Side-chain choices for a minibinder against a Streptomyces oxidase family protein

This site asks a helical binder to cover a face of beta strands and loops where hydrophobic side chains lie among polar and charged ones. The binder has to bury the greasy patches without stranding the polar groups away from water or a partner. The target was a pyridoxamine 5'-phosphate oxidase family protein from Streptomyces, and the binder had 68 residues. All structures here were modeled, so every binding effect is a prediction rather than a measurement.

Target sequence: MPTDERLAVDLLARTDHGRVATTMGALPFLAPARHIVADERLLLRMPRSHGHHHACVDRVVAYGADNLDSAGPDDDLWSVQVVGTCESHEPTAEQVERFGPTRDAMVYLRIEPRLSTVHTTDGGLERHFGPTL

Starting binder: SKEEEIELKKEIEKAIKELKELANKSKKPFVIKQYEEFKKKYEEDPEPEKLEAYLAMSIQLIYKFKQL

Folding the sequences together gives this model.
Amino acid sequence: MPTDERLAVDLLARTDHGRVATTMGALPFLAPARHIVADERLLLRMPRSHGHHHACVDRVVAYGADNLDSAGPDDDLWSVQVVGTCESHEPTAEQVERFGPTRDAMVYLRIEPRLSTVHTTDGGLERHFGPTL
Amino acid sequence: SKEEEIELKKEIEKAIKELKELANKSKKPFVIKQYEEFKKKYEEDPEPEKLEAYLAMSIQLIYKFKQL
Repeated sequence: MPTDERLAVDLLARTDHGRVATTMGALPFLAPARHIVADERLLLRMPRSHGHHHACVDRVVAYGADNLDSAGPDDDLWSVQVVGTCESHEPTAEQVERFGPTRDAMVYLRIEPRLSTVHTTDGGLERHFGPTL
Repeated sequence: SKEEEIELKKEIEKAIKELKELANKSKKPFVIKQYEEFKKKYEEDPEPEKLEAYLAMSIQLIYKFKQL
């Protein structure tokens, strides 16, 4: 039976964008990002000019992705969150290539997962990942 | 610190109240399920080292629930 951590990694590996959330004192903060999974760590990319990374570095963050906006009426719904400490990351050339092309200067972040949650419709694990039992 | 712990719990509990209202308003079983599971997880294991995580998770859920 897959753990939430394993399932979260697999769902995030199939997708390429989401949102990072943190707090700035008591104020909520949330920003869009692109992501890849490397070595079971979550890597993020966002435009340097937006400055959103300043709210994330050295903080506990929650990164979320889902198909709630894109799912059709017969699709299983899923939602994933990965929580961990966020740090600045120096990407390898391979990682930059995996993120894909960009016209802007980018900054990269890394999340070490400490807690992962996954929600799916009943039976959705098998439909998304096939019979793994 | 103890003061930070108390403040974080207050903020999480405020977020849970907002999530309840949003989830019930959505009338979507999947959204209600997410709320109930988040609330249960927090109430069963509110360890101090997890409080920042719960608050960050609640921010994500509030954002998504408001879109629905």

The starting binder, which served as the first baseline, met the target mainly through helices 2 and 3. Every swap below was made in the binder.

With E52->D in helix 3, predicted affinity fell sharply. E52 had rested against target V60, and the variant could not be placed reliably on the target. Aspartate keeps the charge but is one carbon shorter, so reach may have mattered.

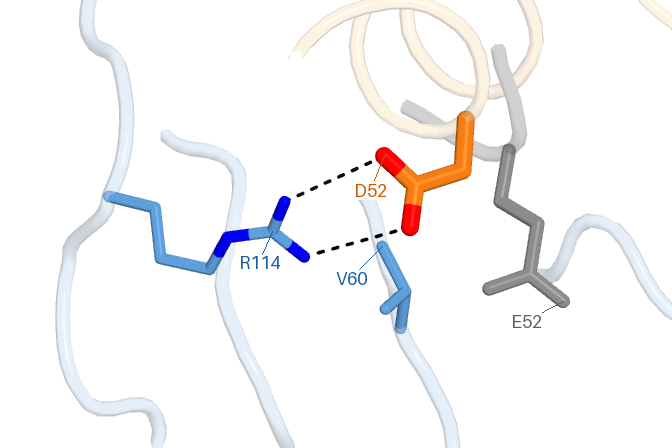
E52->D near target V60 and R114, with the old side chain gray, the new one orange and target residues blue. Only one of the repeated predictions is pictured each time, with dashes for its possible hydrogen bonds; only those that persist from model to model count as bonds in the text.

Pairing E52->I with Q60->Y came out far behind in the prediction. Q60, also in helix 3, had hydrogen-bonded to the backbone of target R19 and A62. The swaps replaced that amide with a bulky ring and removed the charge beside target V60, but no dependable complex emerged to separate their effects.

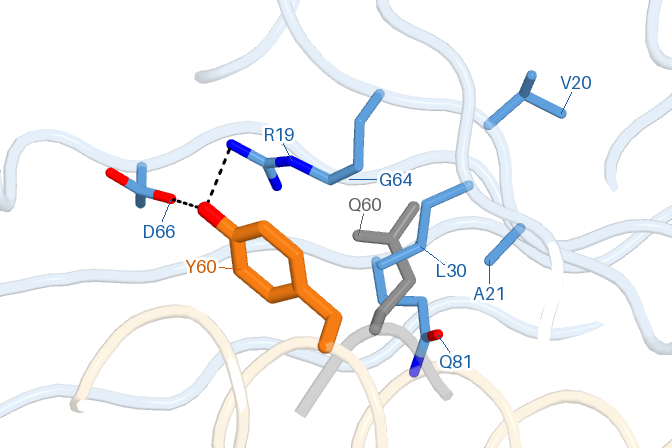
Q60->Y among target R19, A21, L30 and Q81.

F30->S in helix 2 greatly reduced predicted binding. The phenylalanine had nestled among target L68, L77, W78, S79 and H119 through T121. Small, polar serine probably could not fill that space, and the binder's position became uncertain.

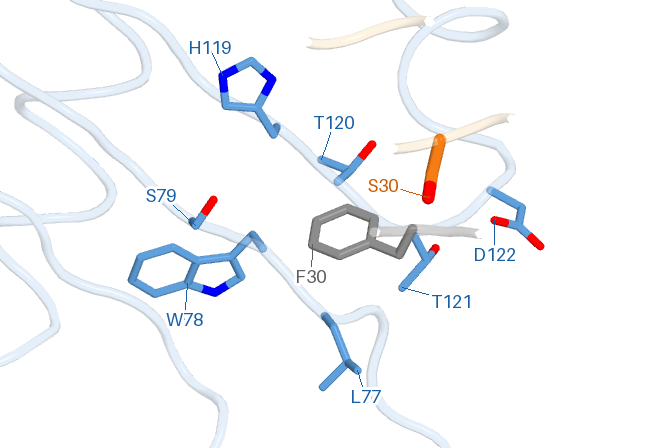
F30->S near target L77, W78, H119 and T121.

The combination of F30->M and L55->W was expected to reduce affinity substantially. It traded the ring at 30 for a flexible chain and enlarged a helix 3 leucine that had touched target T23. Without a trustworthy bound model, lost packing and crowding both remained possible causes.

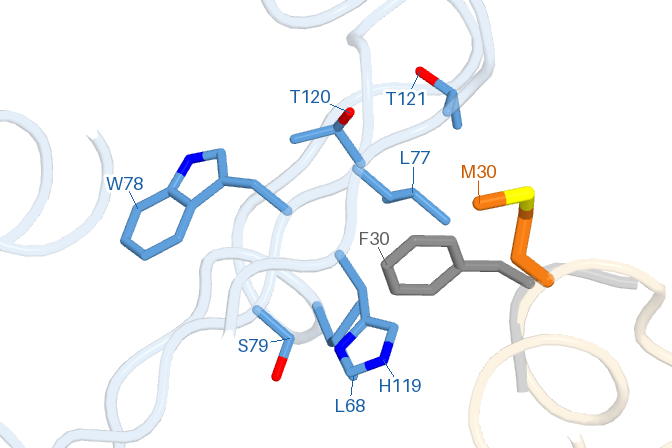
F30->M overlaid on the baseline pose, with target L68, L77, W78 and H119.

F30->V came out behind in the prediction. Valine kept no consistent contact, and the binder shifted. Hydrogen bonds from binder Q34 to target S79 and from binder E37 to target H119 disappeared, as did the contact of binder M57 with target T117. The ring seemed to hold its neighbors in register.

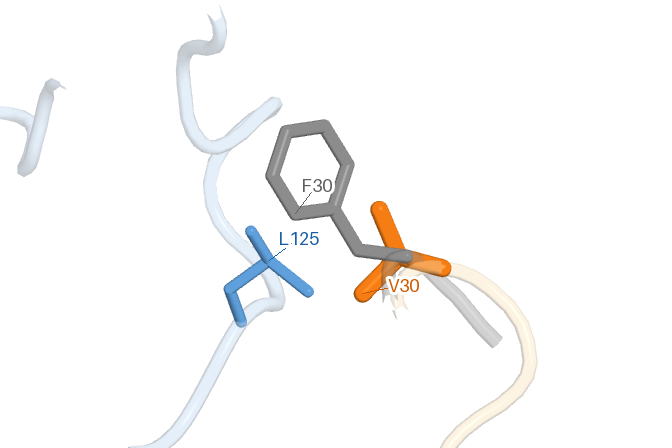
F30->V near target L125, with the baseline binder overlaid on the variant's pose.

For L61->P with Y63->K, predicted affinity fell steeply. In helix 3, L61 had only grazed target Q81, while Y63 had lain against target R19 and L30. No reliable arrangement was found. Proline could have disrupted the helix, and lysine could have been repelled by the target arginine.

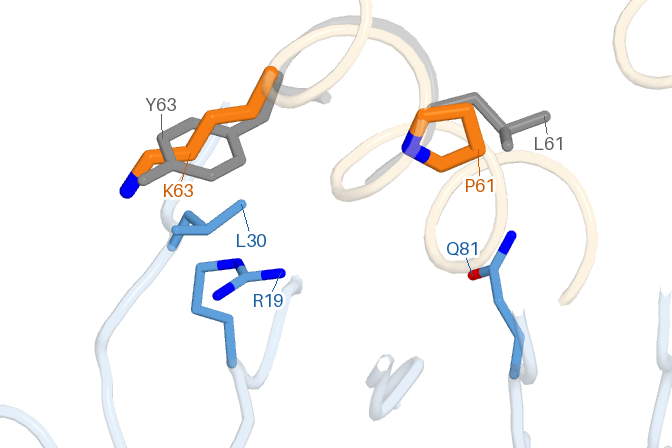
L61->P and Y63->K overlaid on the baseline pose, with target R19, L30 and Q81.

Swapping K64->E and Q67->D together left predicted binding much reduced. Near the end of helix 3, K64 had formed salt bridges with target D66 and D69, and Q67 had brushed the latter. Facing those aspartates with more acids plausibly caused repulsion, although the model was too uncertain to show it.

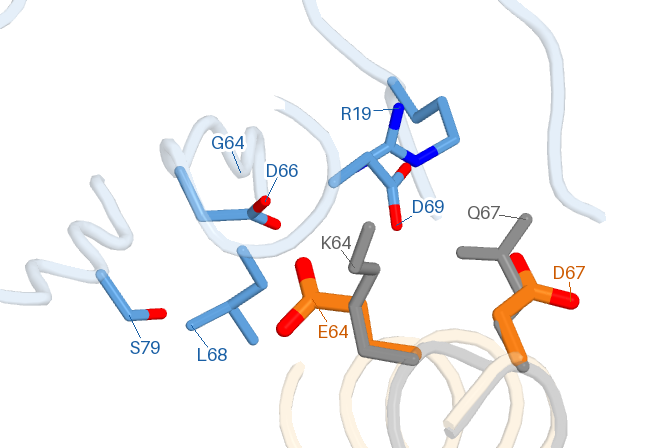
K64->E and Q67->D overlaid on the baseline pose, with target R19, D66 and D69.

The variant carrying K33->L and A56->G came out far behind in the prediction, with no settled binding mode. K33 in helix 2 had hydrogen-bonded to the backbone of target T120 and paired with target D122, which a leucine side chain cannot do. Glycine removed the methyl touching target A62 and may have loosened helix 3. Either swap could have been responsible.

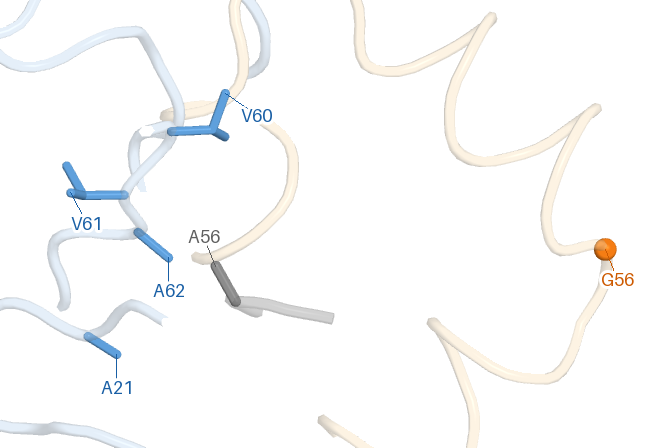
A56->G overlaid on the baseline pose, with target A21, V60 and A62.

F30->A reduced predicted binding. The binder moved, leaving alanine against target G123 instead of the ring's former partners. Binder Q67 gained contact with target L68, but binder Q34, E37 and M57 lost the same interactions as with valine, again suggesting that F30 acted as an anchor.

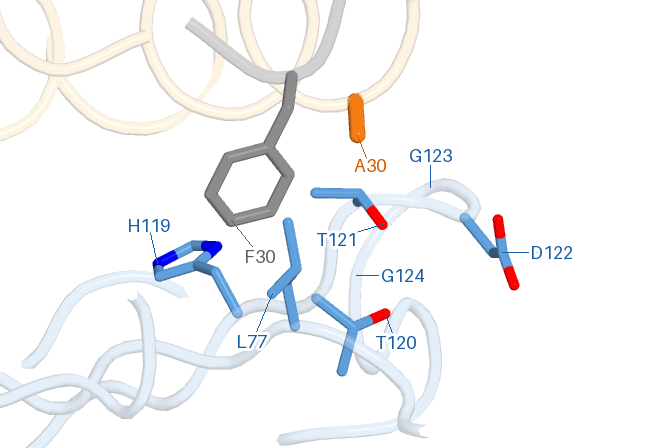
F30->A near target L77, H119, T121 and G123.

With I59->Y and Y63->S, predicted affinity fell a long way. These helix 3 residues had together covered target R19, A21, P28 and L30. Added bulk at 59 or the missing ring at 63 might have spoiled that fit, but the variant gave no credible complex to inspect.

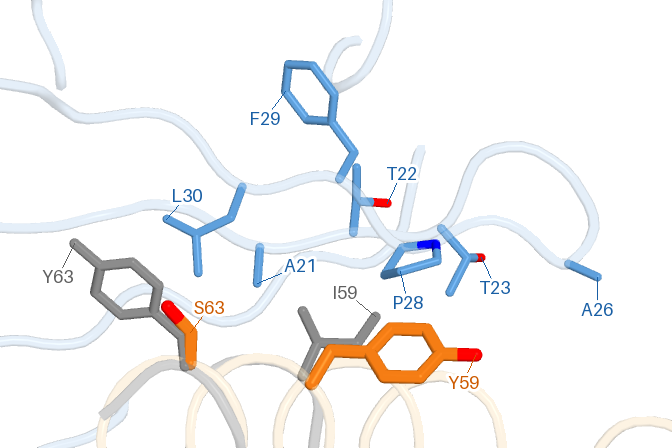
I59->Y and Y63->S overlaid on the baseline pose, with target A21, P28 and L30.

A53->E in helix 3 was expected to reduce affinity greatly. Alanine had sat against target V83, and with glutamate the binder's placement was unresolved. A likely cost was pulling a carboxylate out of water onto a hydrophobic patch.

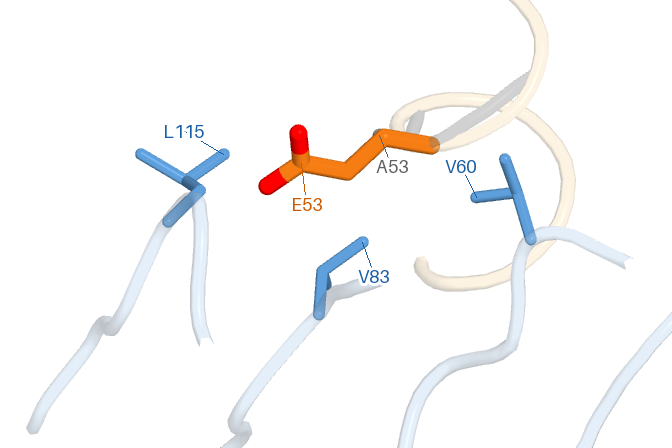
A53->E overlaid on the baseline pose, with target V60, V83 and L115.

With K64->R, predicted affinity rose sharply, and this variant became the baseline. Arginine kept the salt bridges to target D66 and D69 and now lay against target R19, despite their like charges. Its broad, flat charged group may suit both roles better than lysine does. Elsewhere, binder K41 gained a salt bridge to target D4, and binder A53 and Y54 reached target L115. Binder I59 left target A21 and P28, and binder Q60 lost its bond to the target R19 backbone, so the gain may reflect adjustments across the interface.

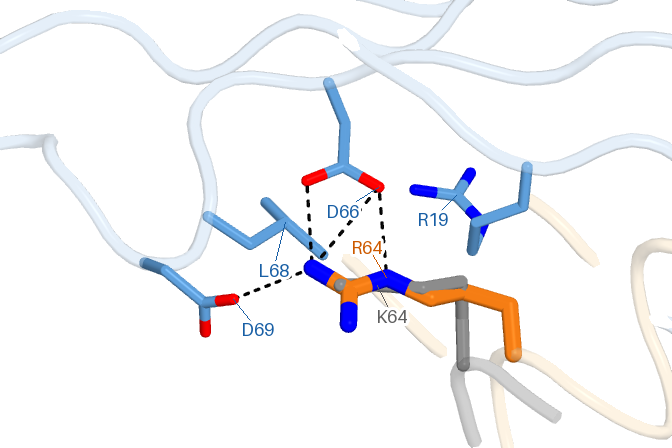
K64->R beside target R19, D66, L68 and D69.

F30->E came out far behind the new baseline in the prediction. Of the ring's partners, glutamate kept only target T121. The binder shifted, breaking the links from its K33 to target T120 and D122 and from its Q34 to target S79. Binder I59 and Q60 recovered their earlier contacts, which apparently could not make up for the lost anchor.

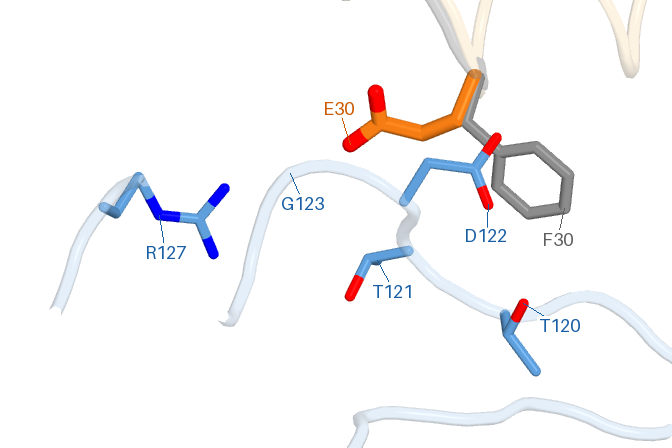
F30->E near target T120, T121 and D122, with the baseline binder overlaid on the variant's pose.

Introducing E52->R and Q60->K strongly reduced predicted binding. In the baseline, E52 touched target V60, and Q60 hydrogen-bonded to target R19 and Q81. A lysine beside that arginine may have been repelled, but the bound geometry was uncertain and neither swap was tested alone.

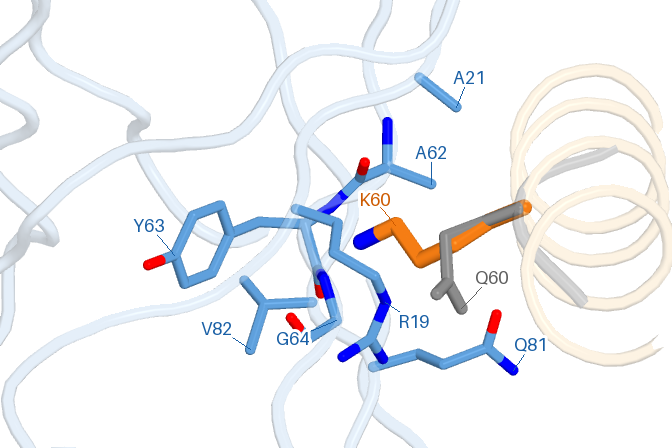
Q60->K overlaid on the baseline pose, with target R19, A62 and Q81.

Q34->M in helix 2 was expected to enhance affinity, and it joined R64 in the baseline. Methionine replaced the hydrogen bond to target S79 with a packing contact and stayed against target H119, suggesting that a nonpolar cover suited this spot. Meanwhile, binder K41 gained contact with target L115, binder F30 lost target S79, and binder Q60 moved its hydrogen bonds back to the backbone of target R19 and A62.

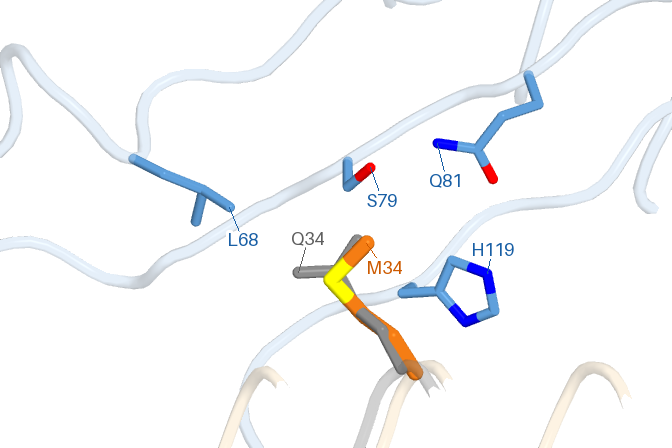
Q34->M beside target S79 and H119.

I16->L left predicted binding essentially unchanged and was not kept. Neither side chain at this helix 1 position made lasting contact with the target, consistent with a conservative swap away from the interface.

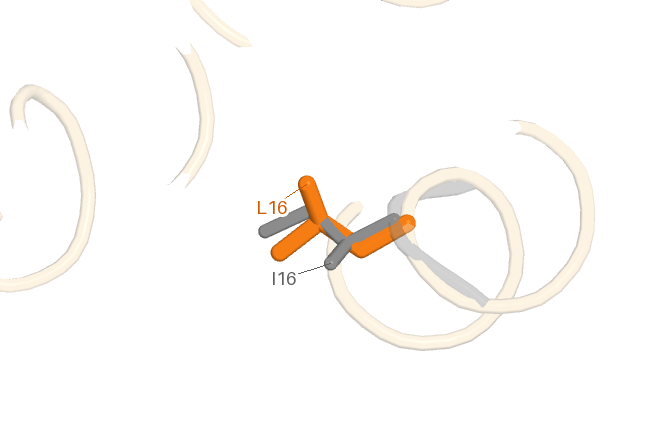
I16->L, with no target residue near enough to draw.

Combining A53->L with Q60->Y improved predicted binding, and both swaps were kept. Leucine retained alanine's contacts with target V83 and L115 and extended to target R114. Tyrosine gave up glutamine's backbone hydrogen bonds but spread across target R19, A21, L30, A62, Y63, G64 and Q81. Broader burial probably helped, though neither swap can take the credit alone. Since Y60 had fared badly alongside E52->I, that earlier loss may have come from the isoleucine or from the different background.

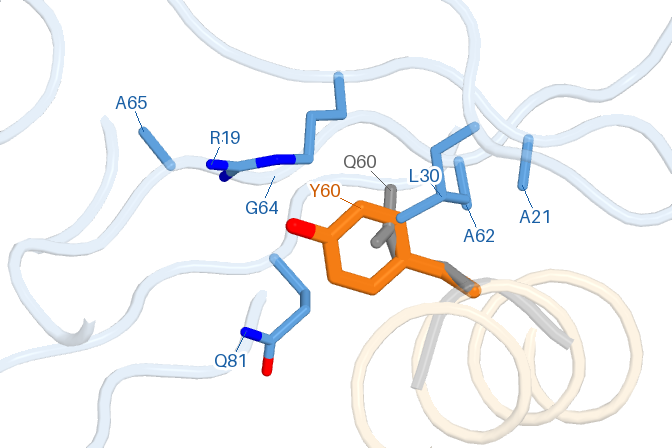
Q60->Y among target R19, A21, L30, A62, G64 and Q81.

The best design overall carried Q34->M, A53->L, Q60->Y and K64->R. It came out far ahead of the start in the prediction, with a confidently modeled interface.

Final binder: SKEEEIELKKEIEKAIKELKELANKSKKPFVIKMYEEFKKKYEEDPEPEKLELYLAMSIYLIYRFKQL

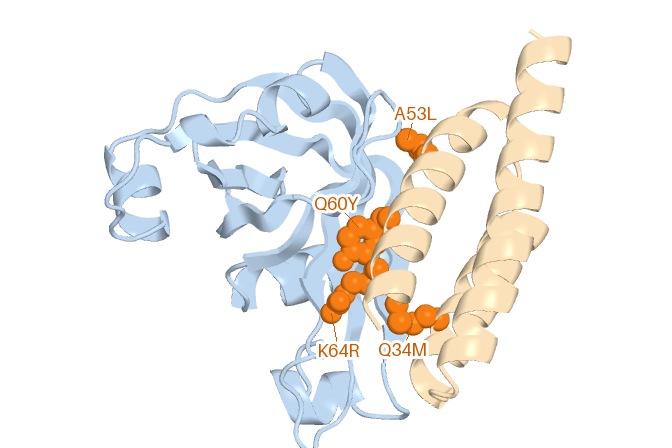
The whole final complex, with the target pale blue, the binder pale orange and side chains that differ from the start as orange spheres.

On binder helix 2, the predictions favored phenylalanine at 30 against target L68, L77 and W78, and methionine at 34 over target S79 and H119. Binder E37 and K41 supplied polar links to target H119 and D4, though neither was varied. On helix 3, they favored arginine at 64 facing target D66 and D69, along with the pairing of leucine at 53 on the target V83 and L115 patch and tyrosine at 60 across the strands. Binder E52 stayed against target V60, the untested binder M57 covered target Q81, V83 and T117, and binder Y63 lay on the target loop from P28 to L30.

The predictions argued against replacing the ring at binder position 30 with a small or charged side chain, shortening the glutamate at 52, or putting an acid at 53. Acids at 64 and 67, lysine near target R19 and proline within helix 3 also looked unfavorable, although that evidence came only from paired swaps.